User: What surface of the DUF951 domain-containing protein from Aminiphilus does this antibody Fv cover?

Target: MSAKMGYYRNPIEPGTLLELKKKHPCGSRIWEVVRVGVLIRVRCRVCGRCLDMEPLALRSAVLGEAEK

Starting Fv: VH: EVQLVESGGGLIQPGGSLRLSCSASEFTFDDDRLTWVRQAPGKGLEWVSIIATEELISYADSVKGRFSISRDDSRNTLYLQMNSLRAEDTAVYYCARDSVYSYDSGSFEAFDIWGQGTMVTVSS VL: QSALTQPPSASGSPGQSVTISCTGTRSDIGDDIYVSWYQQHPGKAPKLIISEDSIRPSGVPARFSGSKSGNRASLTVSGLQTEDEADYYCSSMIKGTSAYVFGTGTKVTVL

Structure prediction before any mutation:
Amino acid sequence: MSAKMGYYRNPIEPGTLLELKKKHPCGSRIWEVVRVGVLIRVRCRVCGRCLDMEPLALRSAVLGEAEK
Amino acid sequence: EVQLVESGGGLIQPGGSLRLSCSASEFTFDDDRLTWVRQAPGKGLEWVSIIATEELISYADSVKGRFSISRDDSRNTLYLQMNSLRAEDTAVYYCARDSVYSYDSGSFEAFDIWGQGTMVTVSS
Amino acid sequence: QSALTQPPSASGSPGQSVTISCTGTRSDIGDDIYVSWYQQHPGKAPKLIISEDSIRPSGVPARFSGSKSGNRASLTVSGLQTEDEADYYCSSMIKGTSAYVFGTGTKVTVL
Repeated sequence: MSAKMGYYRNPIEPGTLLELKKKHPCGSRIWEVVRVGVLIRVRCRVCGRCLDMEPLALRSAVLGEAEK
Repeated sequence: EVQLVESGGGLIQPGGSLRLSCSASEFTFDDDRLTWVRQAPGKGLEWVSIIATEELISYADSVKGRFSISRDDSRNTLYLQMNSLRAEDTAVYYCARDSVYSYDSGSFEAFDIWGQGTMVTVSS
Repeated sequence: QSALTQPPSASGSPGQSVTISCTGTRSDIGDDIYVSWYQQHPGKAPKLIISEDSIRPSGVPARFSGSKSGNRASLTVSGLQTEDEADYYCSSMIKGTSAYVFGTGTKVTVL
């Protein structure tokens, strides 16, 4: 699990579901990767709010993968 | 200047329909969430509806089944279709934006851009 | 009621502080749910002044501050000025949804 190595190492592509450390305003921590580029955009599965993160910042914030 | 402008309000009889529009200028909706909030004369703010994607839409109980929110990002426009209008739907209708949150620039979890509102009057 | 509860009014003299409460349930307000605050002058659209319980958007004066404990949020306006006379609304998402709720509103009067 990436927590033991300090960051998440698995492929990140559109459709990937991630649990992130930072709480979302709606109380959910489950995010779907929407777009991968210079920044990675993730969307909350519950309320649809989007968050832009640098790739390494995102990998450091992941608690784990979530099931589809 | 970044703006939202509502239109389509007016006087309508009970049971009638209206479609409100909200157009953005000097920004594009992109992945922003878009909302309608109304305010009856002399009353407080009441949340009406929000759209993130076509699969992520919510309505207040008071309008569910009568109102339909939609967005056309190619026209940079948000819509509210209001059917079966009642006297209690009389209000100024505002649209508002909830922008994409940037982890390193702070938070915009709430409605940071509002339009000036359009008045809907439902009366016989 | 589904609205967040606020006092209907609050007042203070110029230079003093006014604190407005906003109370809801744990599903409306709690450790996991953030509260925002809006200022509305008569005849104008609301303006965001506090997000994420205590964060001021760019351009909002430092005399506006927010806090939250349990299911109660507070907005404090310190160094009260005449232009702070307005209606103030809290708002939150309902936990586990994309739905929102606004507070009942507080009219602040500057004496």

Model: It covers arginine-rich strands bearing target R35, R41, R43 and R49, plus the loops around P25 and C47. Heavy-chain aspartates pair with the arginines, while the light chain mostly meets the loops. Numbering is sequential along each chain. All structures and binding effects here are computed from modelled interfaces, not measured. Each design is compared with the best so far, the reference.

User: Do heavy L56→I and light Y34→Q together reduce binding?

Model: No, they are predicted to increase it, and this design becomes the reference. In CDR-H2, heavy L56 only grazes the target, whereas the β-branched isoleucine rests against target C47 and G48. Light Q34, in CDR-L1, touches target P25 as the tyrosine does. This comparison cannot divide the credit.

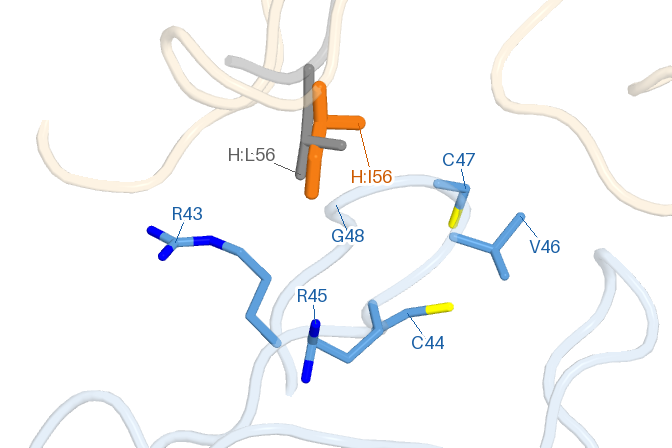
Heavy L56→I beside target R43 to G48, with the old side chain gray, the new one orange and the target blue. Throughout, dashed lines are the polar contacts of just the one model drawn; the text follows the consensus of the predictions, so the two can differ.

User: Does heavy F108→H make the Fv bind better?

Model: No, predicted binding stays about the same, so F108 remains. This CDR-H3 phenylalanine lies against target P25 and R49, while histidine finds no lasting contact. The ring's packing apparently contributes little.

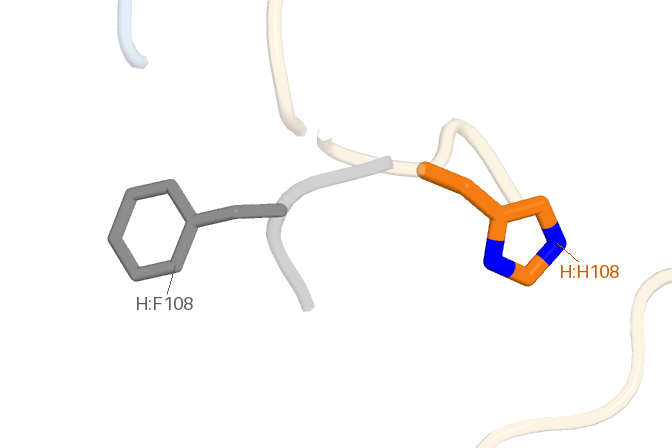
Heavy F108→H, with the old binder laid onto the new pose and no target residue close enough to draw.

User: What is the expected outcome of light S98→W?

Model: Binding is likely much impaired, so serine stays. Light S98, in CDR-L3, sits against target C47. The tryptophan design cannot be placed on the target with confidence, so its contacts are uncertain. The large ring may simply not fit.

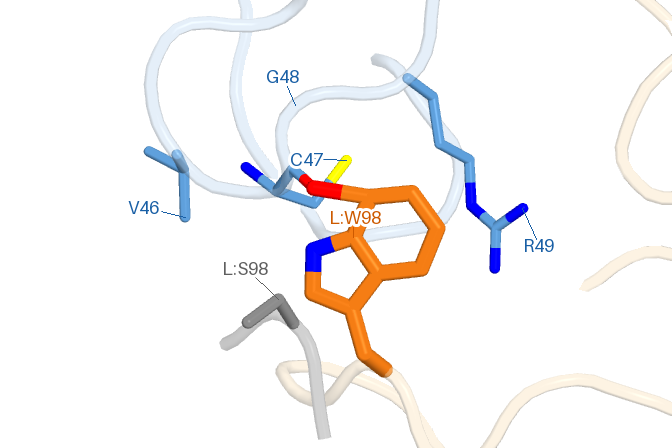
Light S98→W near target V46, C47, G48 and R49.

User: How would you characterise the effect of heavy E109→M?

Model: Favourable: predicted binding improves, and M109 joins the reference. The CDR-H3 glutamate hardly reaches target R49, while methionine nestles against both R49 and P25. A flexible, nonpolar chain probably suits the proline ring and the arginine's hydrocarbon stem better than a poorly paired charge.

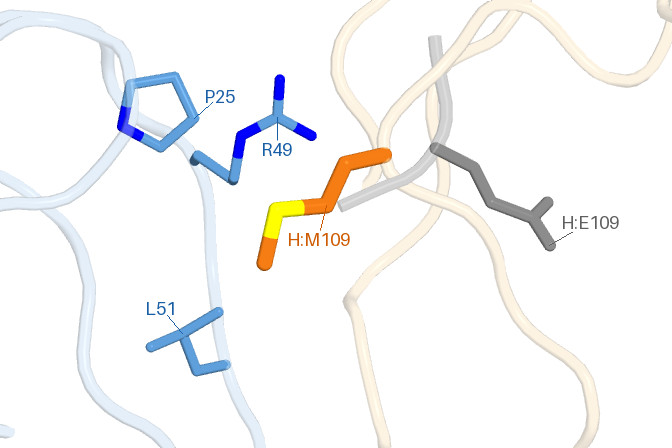
Heavy E109→M with target P25, R49 and L51.

User: Do heavy D31→E and light Y100→M raise, lower or preserve binding?

Model: They are predicted to lower it, and neither is kept. Heavy D31, in CDR-H1, forms salt bridges with target R41 and R43. The longer glutamate keeps the R41 bridge and reaches V34, but loses R43. In CDR-L3, methionine gives up light Y100's hydrogen bond to target R49. Either loss could be responsible.

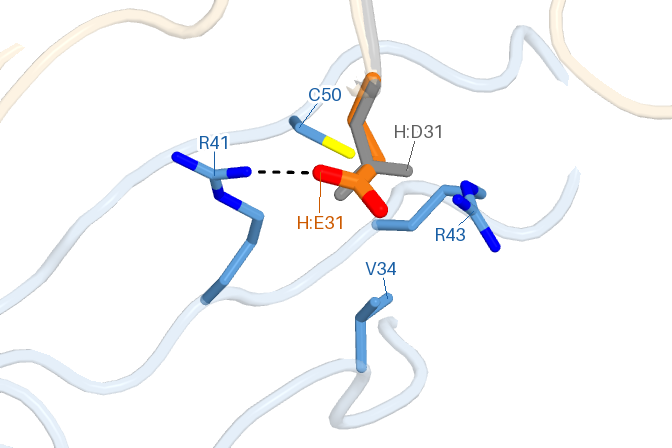
Heavy D31→E with target V34, R41, R43 and C50.

User: What happens to affinity with heavy V100→S and light D32→E?

Model: Predicted affinity falls, so both are dropped. Heavy V100, in CDR-H3, lies against target R41, C50 and L51, whereas serine touches R49 and C50. Heavy Y101 also loses target L51, though heavy D31 gains a salt bridge to target R35. Light E32 retains the aspartate's bridge to target K23. Lost nonpolar packing is a plausible cause, but neither mutation is tested alone.

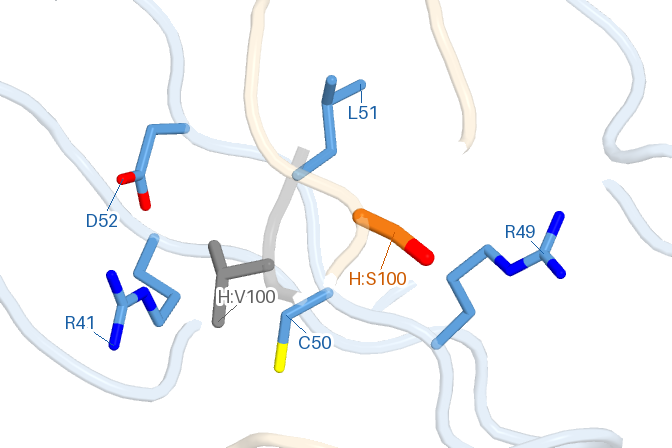
Heavy V100→S with target R41 and R49 to D52.

User: Does heavy T53→V reduce binding?

Model: Yes, it is predicted to, and threonine stays. Both side chains rest on target R43 from CDR-H2, and heavy Y103 even gains a backbone hydrogen bond with target D52. The contacts don't explain the decline, though a hydroxyl may suit the arginine's surroundings better than a methyl.

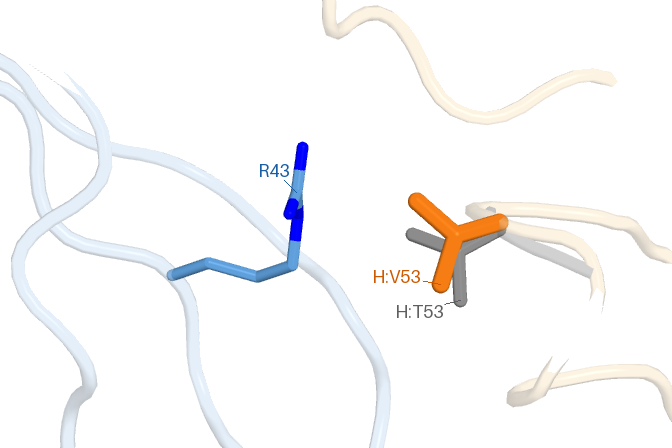
Heavy T53→V beside target R43.

User: Does light M93→Q make the Fv bind better?

Model: Yes, predicted binding goes up, and Q93 enters the reference. The CDR-L3 methionine touches target P25, C26 and C47. Glutamine keeps both cysteine contacts and adds a hydrogen bond to target R49. Its amide offers similar reach with a good acceptor, which probably explains the gain.

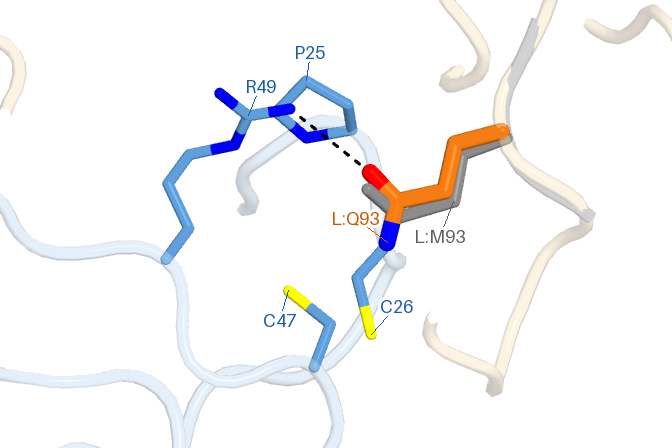
Light M93→Q with target P25, C26, C47 and R49.

User: What should I expect from heavy D31→L?

Model: Binding is likely to be far weaker, so D31 is retained. Leucine touches target V34 and C50 but loses all contact with R41 and R43, including both salt bridges. A purely nonpolar group seems a poor neighbour for these arginines.

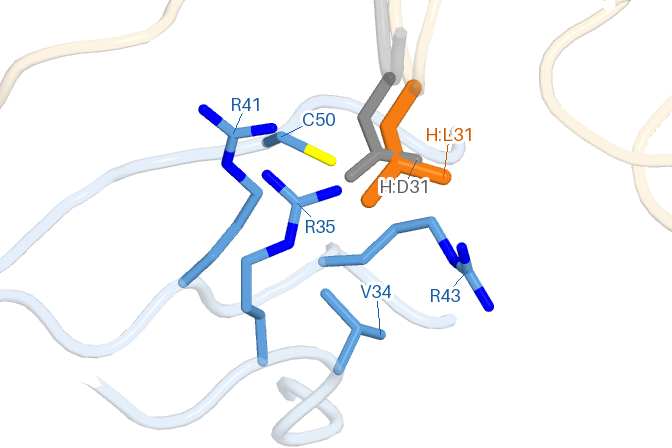
Heavy D31→L with target V34, R35, R41, R43 and C50.

User: How would you describe the effect of light G96→S?

Model: Neutral: predicted binding is essentially unaltered, and glycine stays. Both residues make a backbone-to-backbone hydrogen bond from CDR-L3 to target C26. That bond needs no side chain, and a small one appears to fit.

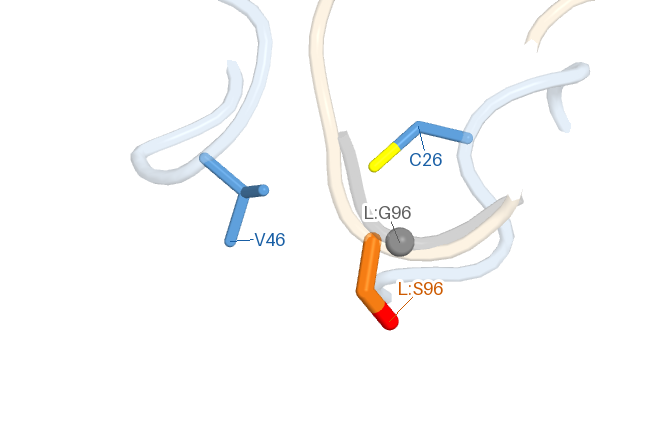
Light G96→S beside target C26 and V46.

User: Does heavy D98→S raise, lower or preserve binding?

Model: It lowers predicted binding sharply and is discarded. The CDR-H3 aspartate forms a salt bridge with target R49, which serine scarcely reaches. Heavy R33 also loses its hydrogen bond to the backbone of target C47. Since heavy R33 lies close to target R49, the acid may help these two positive charges sit together.

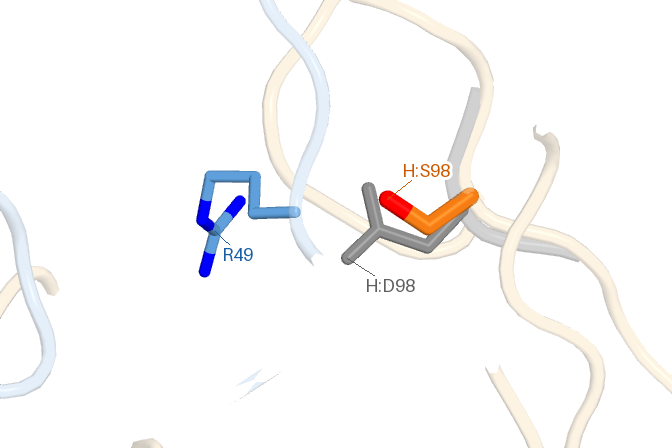
Heavy D98→S beside target R49.

User: What happens to affinity when heavy D31→N is introduced?

Model: Predicted affinity holds steady, and the reference keeps D31. Asparagine loses both salt bridges but hydrogen-bonds to target R41 and still lies against R41 and C50. Set beside leucine, this suggests that a short polar group engaging R41 matters more than the charge itself.

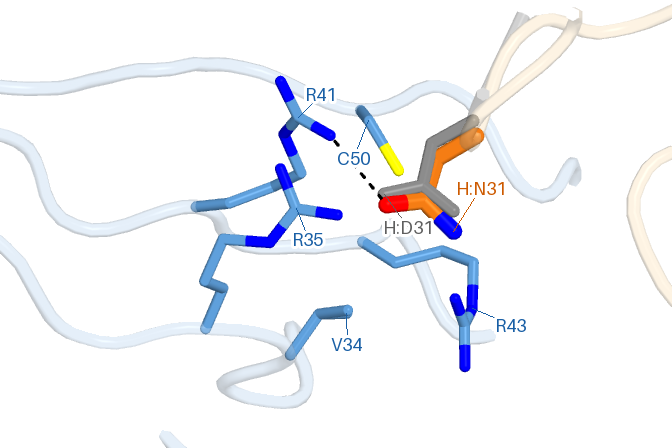
Heavy D31→N with target V34, R35, R41, R43 and C50.

User: Does heavy D104→N reduce binding?

Model: No, binding is predicted to hold, and D104 stays. This CDR-H3 aspartate is near the like-charged target E54 in the starting design, but has no stable contact in the reference. Asparagine merely brushes E54, so there is probably little repulsion to relieve.

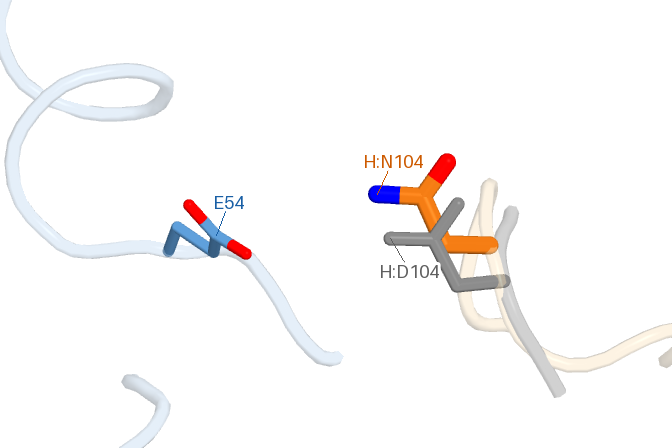
Heavy D104→N near target E54.

User: Does light I33→P make the Fv bind better?

Model: Yes, predicted binding goes up, making this design the reference. The CDR-L1 isoleucine only skims target P25, while proline fits against K23, H24 and P25. Heavy M109 gains contact with target H24, and light D32 trades its salt bridge to target K23 for contact with G27. Proline's rigid ring may hold CDR-L1 in a shape that matches the target loop.

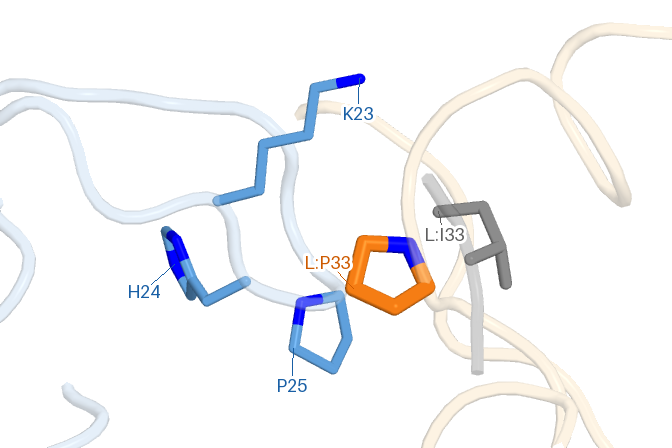
Light I33→P with target K23, H24 and P25.

User: What is the expected outcome of light Y100→L?

Model: Binding is likely impaired, so tyrosine stays. Leucine cannot replace its hydrogen bond to target R49 and makes no persistent contact. Heavy R33, heavy M109 and light D32 also lose touch with target C47, H24 and G27 respectively, suggesting that the tyrosine helps seat the surrounding interface.

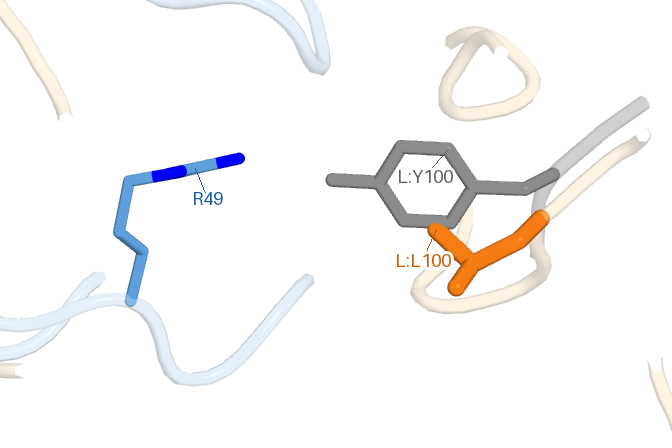
Light Y100→L near target R49.

User: How would you characterise light Y100→H?

Model: Unfavourable: predicted binding suffers, and Y100 is again retained. The hydrogen bond to target R49 disappears, as does heavy R33's packing against target C47. Histidine is aromatic and polar but shorter. Like methionine and leucine it fails to engage the target, so the reach of tyrosine's hydroxyl probably matters.

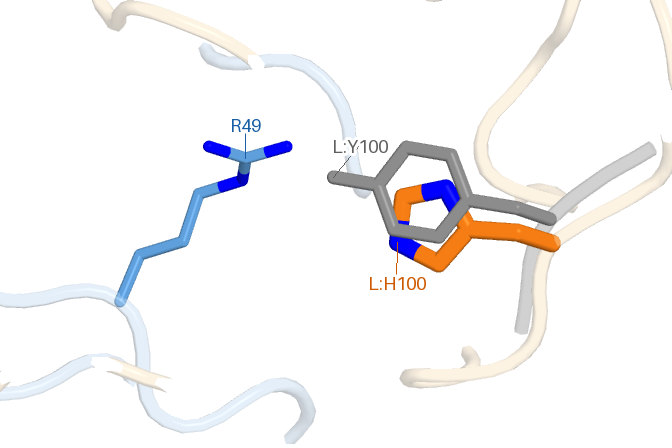
Light Y100→H near target R49.

User: Does heavy I56→L raise, lower or preserve binding?

Model: It is predicted to preserve it, and I56 stays. Restoring leucine swaps packing on target C47 and G48 for glancing contacts along R43 to G48. Heavy V100 loses target D52, and light Q93 loses target C47. The tolerance hints that light Y34→Q supplies the earlier paired gain, although the background has since changed.

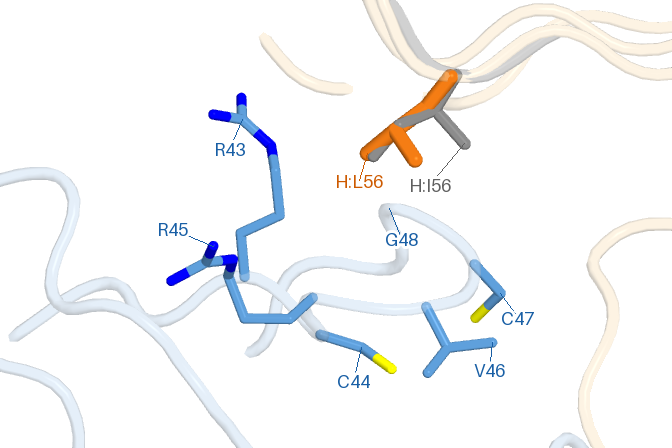
Heavy I56→L beside target R43 to G48.

User: Which design is best overall?

Model: The one combining heavy L56→I and E109→M with light I33→P, Y34→Q and M93→Q. It is predicted to bind far better than the start, with a confidently modelled interface.

Final Fv: VH: EVQLVESGGGLIQPGGSLRLSCSASEFTFDDDRLTWVRQAPGKGLEWVSIIATEEIISYADSVKGRFSISRDDSRNTLYLQMNSLRAEDTAVYYCARDSVYSYDSGSFMAFDIWGQGTMVTVSS VL: QSALTQPPSASGSPGQSVTISCTGTRSDIGDDPQVSWYQQHPGKAPKLIISEDSIRPSGVPARFSGSKSGNRASLTVSGLQTEDEADYYCSSQIKGTSAYVFGTGTKVTVL

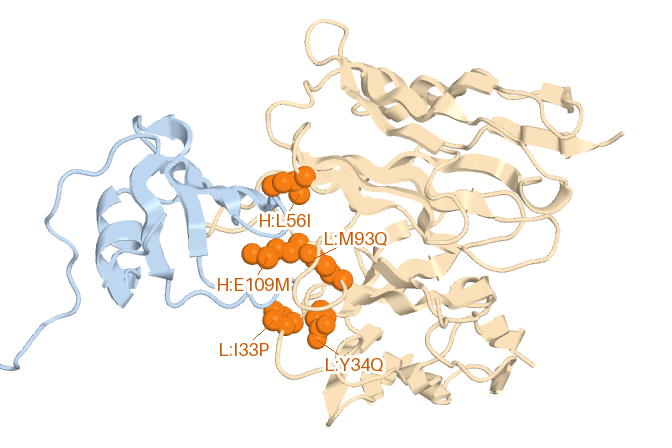
The whole final complex, with the target pale blue, the binder pale orange and side chains that differ from the start as orange spheres.

User: What does this target want from a binder?

Model: The predictions favour surrounding target R49 with an aspartate at heavy 98, a tyrosine at light 100 and a glutamine at light 93. Target R41 is best met by a short polar residue at heavy 31, either aspartate or asparagine, and R43 by threonine rather than valine at heavy 53.

Around target P25, they favour nonpolar packing from methionine at heavy 109 and proline at light 33. Glutamine at light 34 and valine at heavy 100 are worth keeping, though neither is tested alone. Backbone hydrogen bonds from heavy Y101 and light G96 also persist in the final model, while heavy 56, 104 and 108 and light 96 tolerate the substitutions tried.

The changes to avoid are bulk at light 98, a nonpolar residue at heavy 31, and loss of the heavy 98 acid or the light 100 tyrosine.